# Fitting a Minibinder Against the Tail of Metallo-Beta-Lactamase Domain-Containing Protein 1

A leucine ended the chain of the target, metallo-beta-lactamase domain-containing protein 1, offering a hydrophobic side chain at the tip of a loop. That loop and a nearby helix formed most of the site for a 74-residue minibinder.

Target sequence: MTERVIDRETARETDRPRGNSAVHKILTTGYTLSTGPGVAATVSYVTDGDRHVIVDPGMVASRDRILGPLAELGLGPDDITDVVLSHHHPDNTMNVGLFGQARVHDHKAEYLHDQWTDRDAEGYELTPSLRLIRTPGHSPEDITLLAGTADGVVAFVGDLWWRPDGPAEDPVAPHRDTHRTSRLRVLAAADTIVPGHGGPFPAGKDAPL

Starting binder: QILSDLEIIEELMQSVENEDEFRRVLRVLDIYVSQFFGEEIFDKWYEENIKSGNIDEVEAVIEFIRELKEKAAQ

Predicted complex (target, then binder):
């Protein structure tokens, strides 16, 4: 046995969530139009136990695109316990204010009402099935929510991928090496990727790098 | 860029602790090689070098990654 796998001073922790009890639903699928100014966020609902999580409640054509599907689940905005912000761009955050009772998470902190609590997202578990990791690239502050489900691990990646087709080279990303490192990390941990502005796609051969 | 990507994949493979992790990193390598070297490169190497597809073959995978790194450095 080589020393590199076992004897590297510290064992590498797996990124995959410890549990698999989470359930998720995309409330509205985002888009980036090839012509014109249209942009909408993919807004997702994820639940595990007593946690009701919204990921990236961003720009939508109307608030009914978020609230309607949520109501179909029997939930109102005040039932949401947590919001995860993959990063801080307005197109991914525009509608955080809908969820006035939720604890909001970003890469470095939790925010609840007027309380700011420092908390590094890297490896942080909301539940045994819901884990945050830092995936910088599209911005320096990006995080990914990894959800362990009965059918595999789902990664909610924000703009680490905008859409199922990429982009391969993100024009906003300041450092390609950091961006690709984060993408490779997610591919190693997840079975399904939910991008920032599109529908889910397999963490497989068609995932652009 | 390619060289640094391959270094990351090598490190991921060196860190695997079970069959599931091994197969996931192997899938990442398949995706990467197919995209940046050629669609048949991984399949041909796998057919020639991998017998069981389990974690006891980590060293063979790492050797392949190192060959790819040499190619990328040229």
């Amino acid at each position: 046995m080589t020393e590199r796998v076992i004897d590297r001073e510290t064992a590498r922790e797996t990124d995959r969530p410890r549990g698999n009890s989470a359930v998720h639903k995309i409330l509205t699928t985002g888009y980036t139009l090839s012509t014109g100014p249209g942009v909408a966020a993919t807004v997702s609902y994820v639940t595990d136990g007593d946690r009701h999580v919204i990921v990236d409640p961003g720009m939508v054509a109307s608030r009914d695109r978020i609230l309607g599907p949520l109501a179909e689940l029997g939930l109102g905005p005040d039932d949401i316990t947590d919001v995860v912000l993959s990063h801080h761009h307005p197109d991914n955050t525009m509608n955080v204010g809908l969820f006035g009772q939720a604890r909001v998470h970003d890469h470095k902190a939790e925010y609840l009402h007027d309380q700011w609590t420092d908390r590094d997202a890297e490896g942080y578990e909301l539940t045994p099935s819901l884990r945050l990791i830092r995936t910088p690239g599209h911005s320096p502050e990006d995080i990914t929510l990894l959800a362990g489900t009965a059918d595999g691990v789902v990664a909610f990646v924000g703009d680490l991928w905008w859409r199922p087709d990429g982009p391969a080279e993100d024009p906003v990303a300041p450092h390609r090496d950091t961006h690709r490192t984060s993408r490779l990390r997610v591919l190693a941990a997840a079975d399904t990727i939910v991008p920032g502005h599109g529908g889910p796609f397999p963490a497989g051969k068609d995932a652009p790098l | 860029q390619i060289l640094s990507d391959l270094e990351i994949i090598e490190e991921l493979m060196q860190s695997v602790e079970n069959e599931d992790e091994f197969r996931r990193v192997l899938r990442v390598l398949d995706i990467y090689v197919s995209q940046f070297f050629g669609e048949e490169i991984f399949d041909k190497w796998y057919e020639e070098n991998i017998k069981s597809g389990n974690i006891d073959e980590v060293e063979a995978v790492i050797e392949f990654i190192r060959e790819l790194k040499e190619k990328a450095a040229q």

The binder's first helix lay against the target helix carrying Arg180, Thr181 and Leu184, while its second reached across to the target's tail, from Ala203 to the terminal Leu209. All structures here were predicted, and every effect came from a computed assessment of the interface rather than an experiment. Each round was made from, and compared with, the working design, the best one up to that point.

## The middle of the first helix

Round 1 made the mutation I8V, shortening an isoleucine that rested against the target's Thr181. Predicted affinity increased, and Val8 entered the working design. The valine kept the same partner, so the contacts did not explain the gain, though the smaller side chain may have fitted more comfortably.

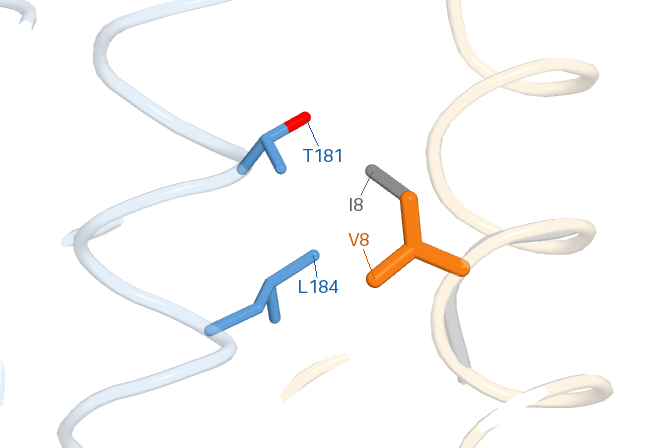
I8V near Thr181 and Leu184, with the old side chain in gray, the new one in orange and target residues in blue. Each close-up shows one of several predicted models, with close polar atoms joined by dashes; only those that persist from model to model count as bonds in the text.

## The second helix and the target's tail

In round 2, I31N put a polar amide in place of an isoleucine that touched the target's Gly204, Lys205 and Leu209. The modelled interaction got much weaker, and the binder could no longer be placed reliably. Asparagine probably made a poor substitute for a hydrophobic surface against the tail.

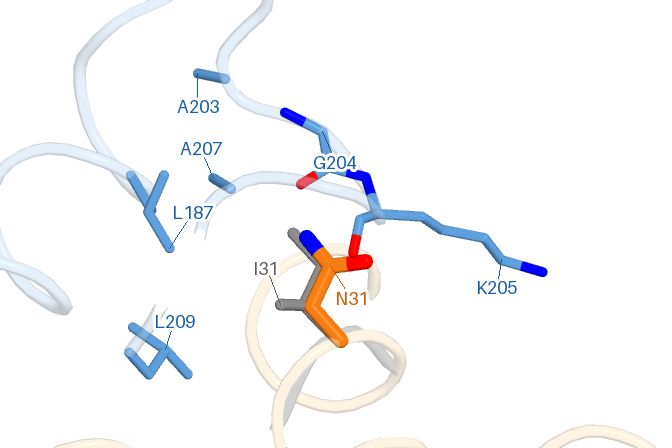
I31N laid onto the earlier design's pose, with target residues including Gly204, Lys205 and Leu209.

Round 3 tried D30N, removing the charge from an aspartate that formed a salt bridge with the target's Lys205. Predicted affinity hardly moved, and Asp30 stayed. The asparagine made no lasting contact, suggesting that the bridge was worth little, as is common for ion pairs exposed to water.

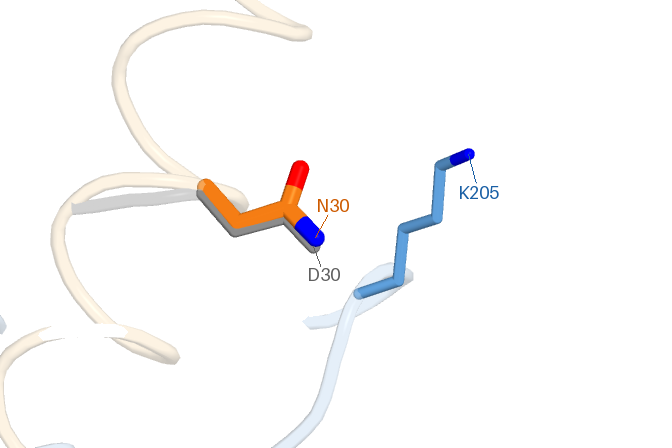
D30N beside the target's Lys205.

The binder's Gln35 leaned on the target's Leu209 and hydrogen-bonded to the backbone of Ala207 and Leu209. Round 4 made it acidic with Q35E. The modelled interaction was about as strong as before, and the mutation was not kept. Glu35 had no steady partner, but the binder's Glu21 gained a hydrogen bond to the target's Thr14, and its Tyr32 moved from Leu209 to Leu184. Those adjustments may have offset the loss.

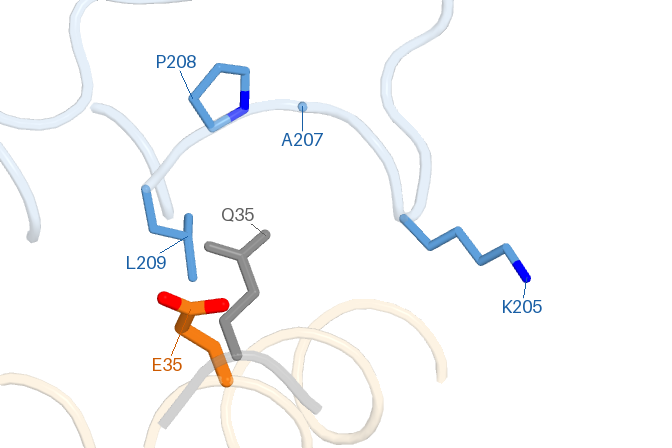
Q35E with the target's Lys205, Ala207, Pro208 and Leu209.

Round 5 returned to the aspartate paired with the target's Lys205, substituting a large aromatic ring through D30W. This was predicted to neither strengthen nor weaken binding appreciably, so the working design stood. Trp30 lay against the lysine, perhaps trading one modest interaction for another.

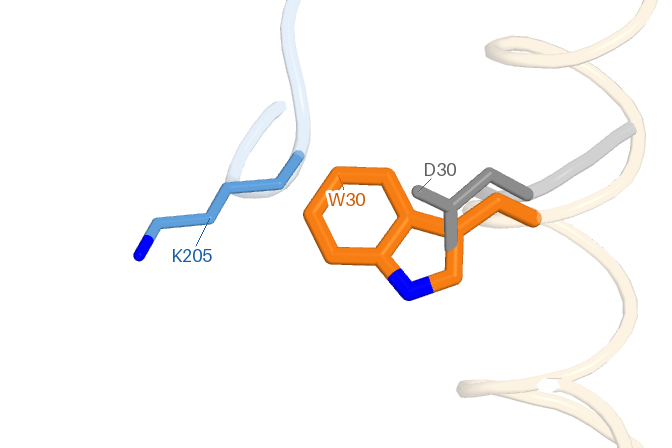
D30W next to the target's Lys205.

With D30E, round 6 kept the charge of that salt-bridging aspartate and lengthened it by one carbon. Predicted affinity was again essentially unchanged, and the glutamate was set aside. It held no consistent contact, another sign that position 30 contributed little.

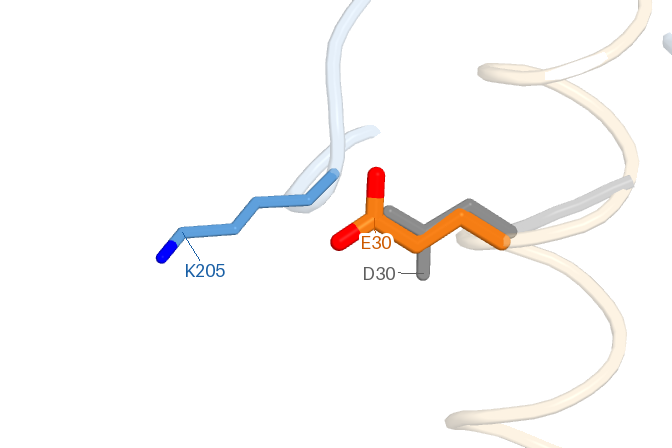
D30E and the target's Lys205.

Round 7 introduced F36D, replacing a phenylalanine that sat against the target's Arg180 and Leu209. The mutation was predicted to destabilize the complex severely, and no dependable binding arrangement emerged. Although aspartate can pair with arginine, this spot probably needed the ring's broad nonpolar surface.

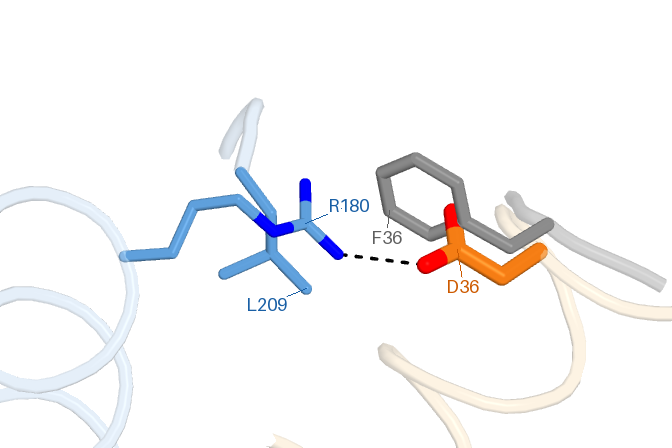
F36D with the target's Arg180 and Leu209.

In round 8, Q35M exchanged the glutamine bonded to the tail's backbone for a nonpolar side chain of similar length. Predicted affinity decreased, and the binder's placement became uncertain. Since glutamate had been tolerated without those hydrogen bonds, their loss alone was an incomplete explanation. The position may have preferred a polar group of glutamine's shape.

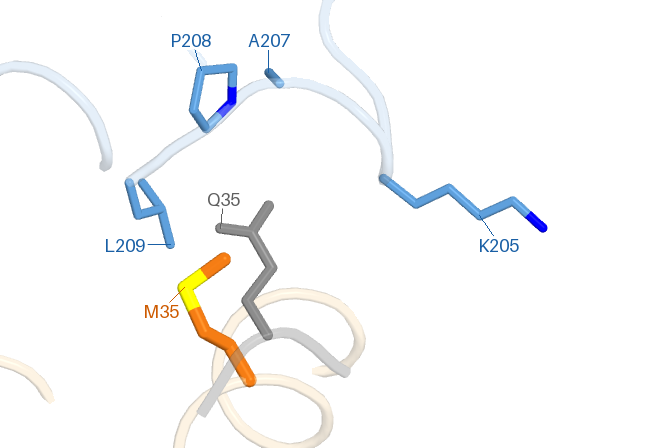
Q35M near the target's Lys205, Ala207, Pro208 and Leu209.

## The start of the second helix

The binder's Arg24 had mixed surroundings: it formed a salt bridge with the target's Asp191 but also pressed against the positively charged Arg16. Round 9 tested R24P, which was predicted to weaken binding. Pro24 touched the target's Ala188 instead, and the binder's Gln35 lost its hydrogen bond to Leu209. Giving up arginine's reach and charge apparently cost more than any relief from repulsion returned.

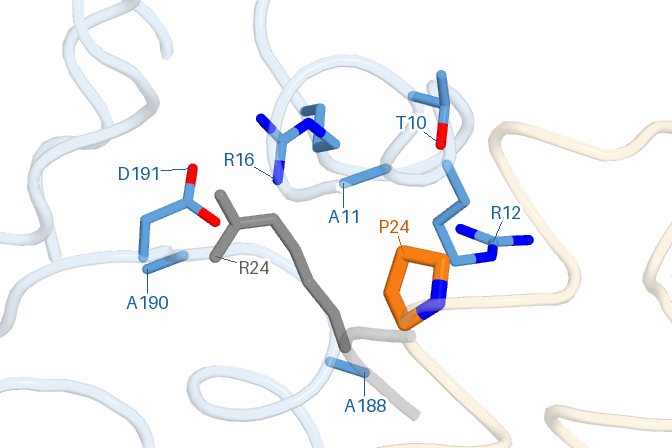
R24P among target residues including Arg16, Ala188 and Asp191.

Round 10 tried R24S, putting a small hydroxyl group where arginine had met the target's Arg16 and Asp191. Predicted affinity fell sharply, leaving no trustworthy model of the contacts, and Arg24 remained. Because serine fared worse than proline, helix distortion by proline was unlikely to be the whole story. Loss of the long side chain was a plausible cause of both results.

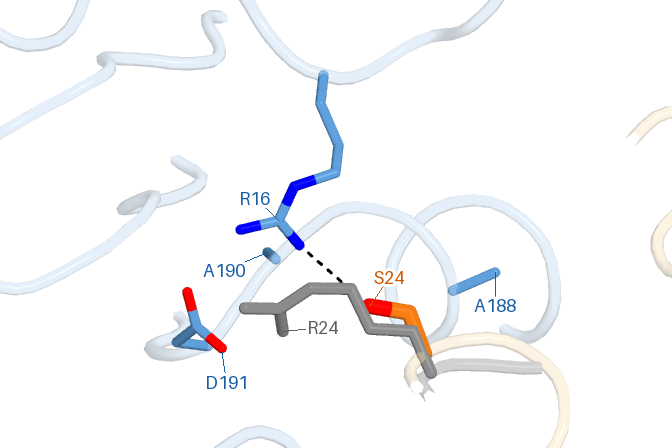
R24S with the target's Arg16, Ala188, Ala190 and Asp191.

## The binder's amino terminus

Round 11 made Q1S at the binder's first residue, which in the working design rested on the target's Asp177. The modelled interaction got much stronger, and Ser1 was carried forward. Its backbone now hydrogen-bonded to Asp177, and the binder's Ser4 gained a hydrogen bond to the same residue. The smaller side chain probably let the start of the helix settle around this aspartate, even though the binder's negatively charged Asp5 also ended up close to it.

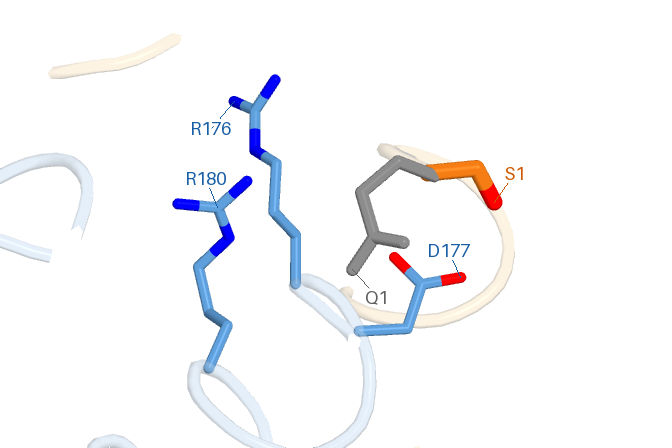
Q1S beside the target's Arg176, Asp177 and Arg180.

## The second helix and the binder's loops

Round 12 repeated I31N in the new working design, where Ile31 contacted the target's Leu187, Gly204 and Lys205. Once more it was predicted to weaken binding greatly, with no reliable placement of the binder. The new hydrogen bonds at the amino terminus apparently could not make up for lost hydrophobic packing here.

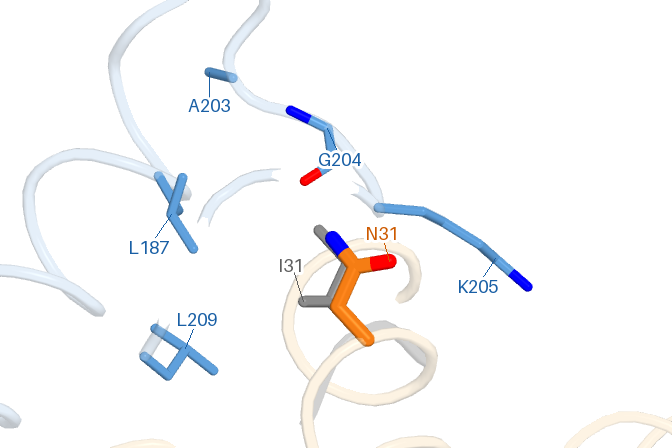
I31N overlaid on the earlier design's pose, with target residues including Leu187, Gly204 and Lys205.

Round 13 combined N18D/E21Q/D30N. Asn18, in a binder loop, had no steady partner, Glu21 only grazed the target's Thr14, and Asp30 no longer held its salt bridge. Together the mutations were predicted to stabilize the complex, and all three were kept. The new residues were no more engaged than the old ones, although the binder's Ile31 regained contact with Leu209. The contacts offered little explanation, and no single mutation could be credited. D30N alone had been neutral in round 3.

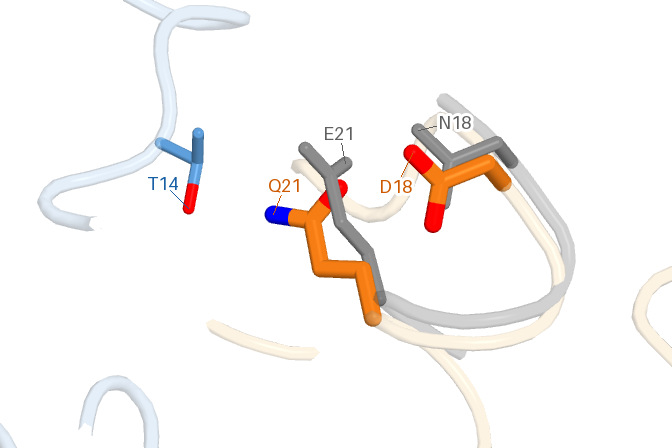
E21Q and N18D with the target's Thr14.

Next came Q35R/D56E/E57L in round 14, changing the glutamine bonded to the target's Ala207 and Leu209 along with two loop residues that lacked steady target contacts. Predicted affinity dropped steeply. The binder shifted, Arg35 merely brushed Leu209, and the loop residues still found no partner. Packing was also lost between the binder's Ile9, Arg24 and Ile31 and the target's Leu184, Ala188 and Leu209, respectively. The bulky arginine was a natural suspect, but its effect could not be separated from the other two mutations.

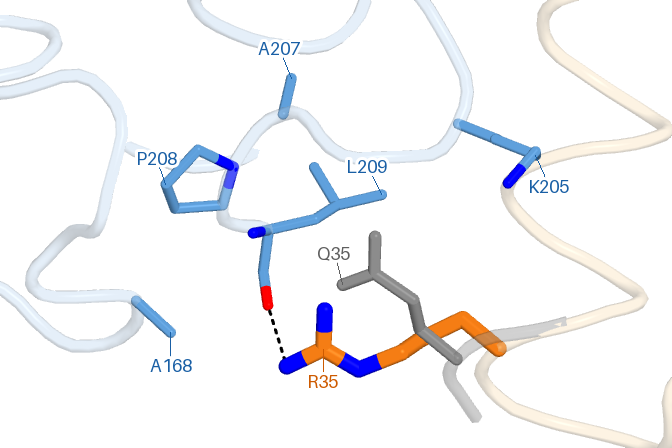
Q35R with target residues including Lys205, Ala207 and Leu209.

Round 15 tested D20T early in the second helix. Asp20 had paired with the target's Arg16 in the starting design but now had no regular contact. The predicted stability of the complex stayed about level, and Asp20 was retained. Thr20 skimmed Arg16, the binder's Asp18 formed a salt bridge with it, and Arg24 gave up its packing there while gaining the target's Ala189. The binder's Ser4 also lost its bond to Asp177, so gains and losses may have cancelled.

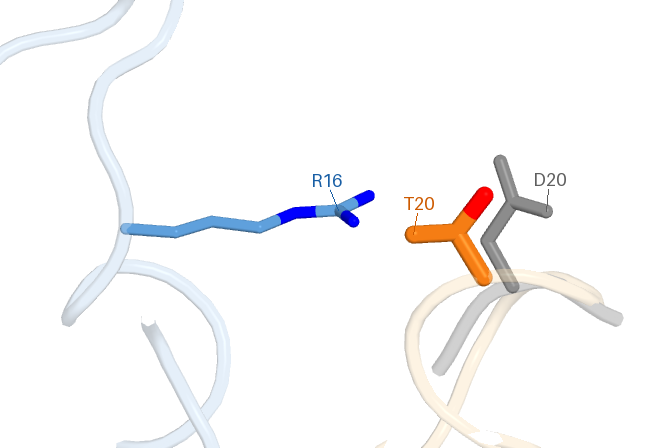
D20T near the target's Arg16.

## The first turn of the first helix

In round 16, S4E replaced the serine that hydrogen-bonded to the target's Asp177. The modelled interaction got weaker, and Ser4 stayed. Glu4 put a negative charge beside the aspartate, while elsewhere the binder's Ser15 met the target's Arg12 and Gln35 stopped resting on Leu209. Exchanging a hydrogen bond for charge repulsion was the likely cause.

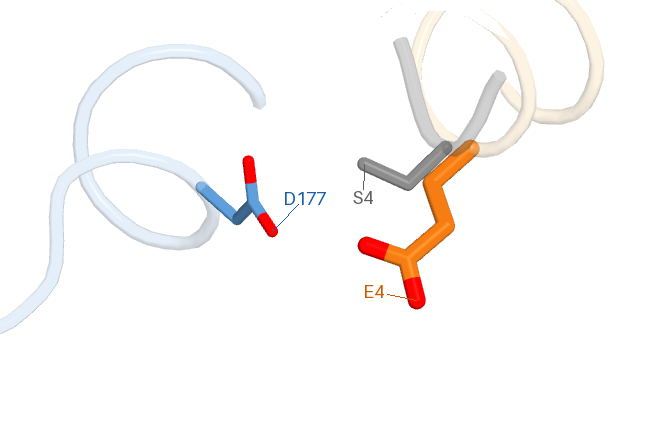
S4E beside the target's Asp177.

## The whole interface

The best design overall emerged from round 13 and carried Q1S/I8V/N18D/E21Q/D30N. Its predicted affinity was far higher than that of the starting binder, and its interface was modelled with confidence.

Final binder: SILSDLEVIEELMQSVEDEDQFRRVLRVLNIYVSQFFGEEIFDKWYEENIKSGNIDEVEAVIEFIRELKEKAAQ

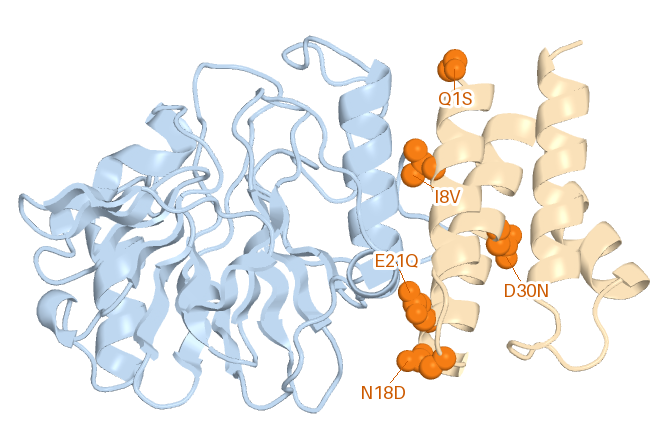
The final complex, with the target in pale blue, the binder in pale orange and side chains that differ from the start as orange spheres.

Against the target's tail, the predictions favored substantial hydrophobic side chains: Ile31 on Leu187, Gly204, Lys205 and Leu209, and Phe36 on Arg180 and Leu209. They also favored arginine at binder position 24, which in the final model lay against Arg16 and Ala188 without its earlier salt bridge, hinting that its length mattered. Position 35 accepted glutamine or glutamate, and position 30 tolerated everything tried. The binder's Asp5 paired with Arg180 and its Arg27 hydrogen-bonded to the target backbone, but neither was tested by mutation.

Along the target's helix, the predictions favored smaller binder residues, with serines at positions 1 and 4 around Asp177 and valine at position 8 against Thr181 and Leu184. The choices they argued against were glutamate at position 4, short side chains at 24, methionine at 35, and small polar or acidic replacements for the hydrophobic residues at 31 and 36.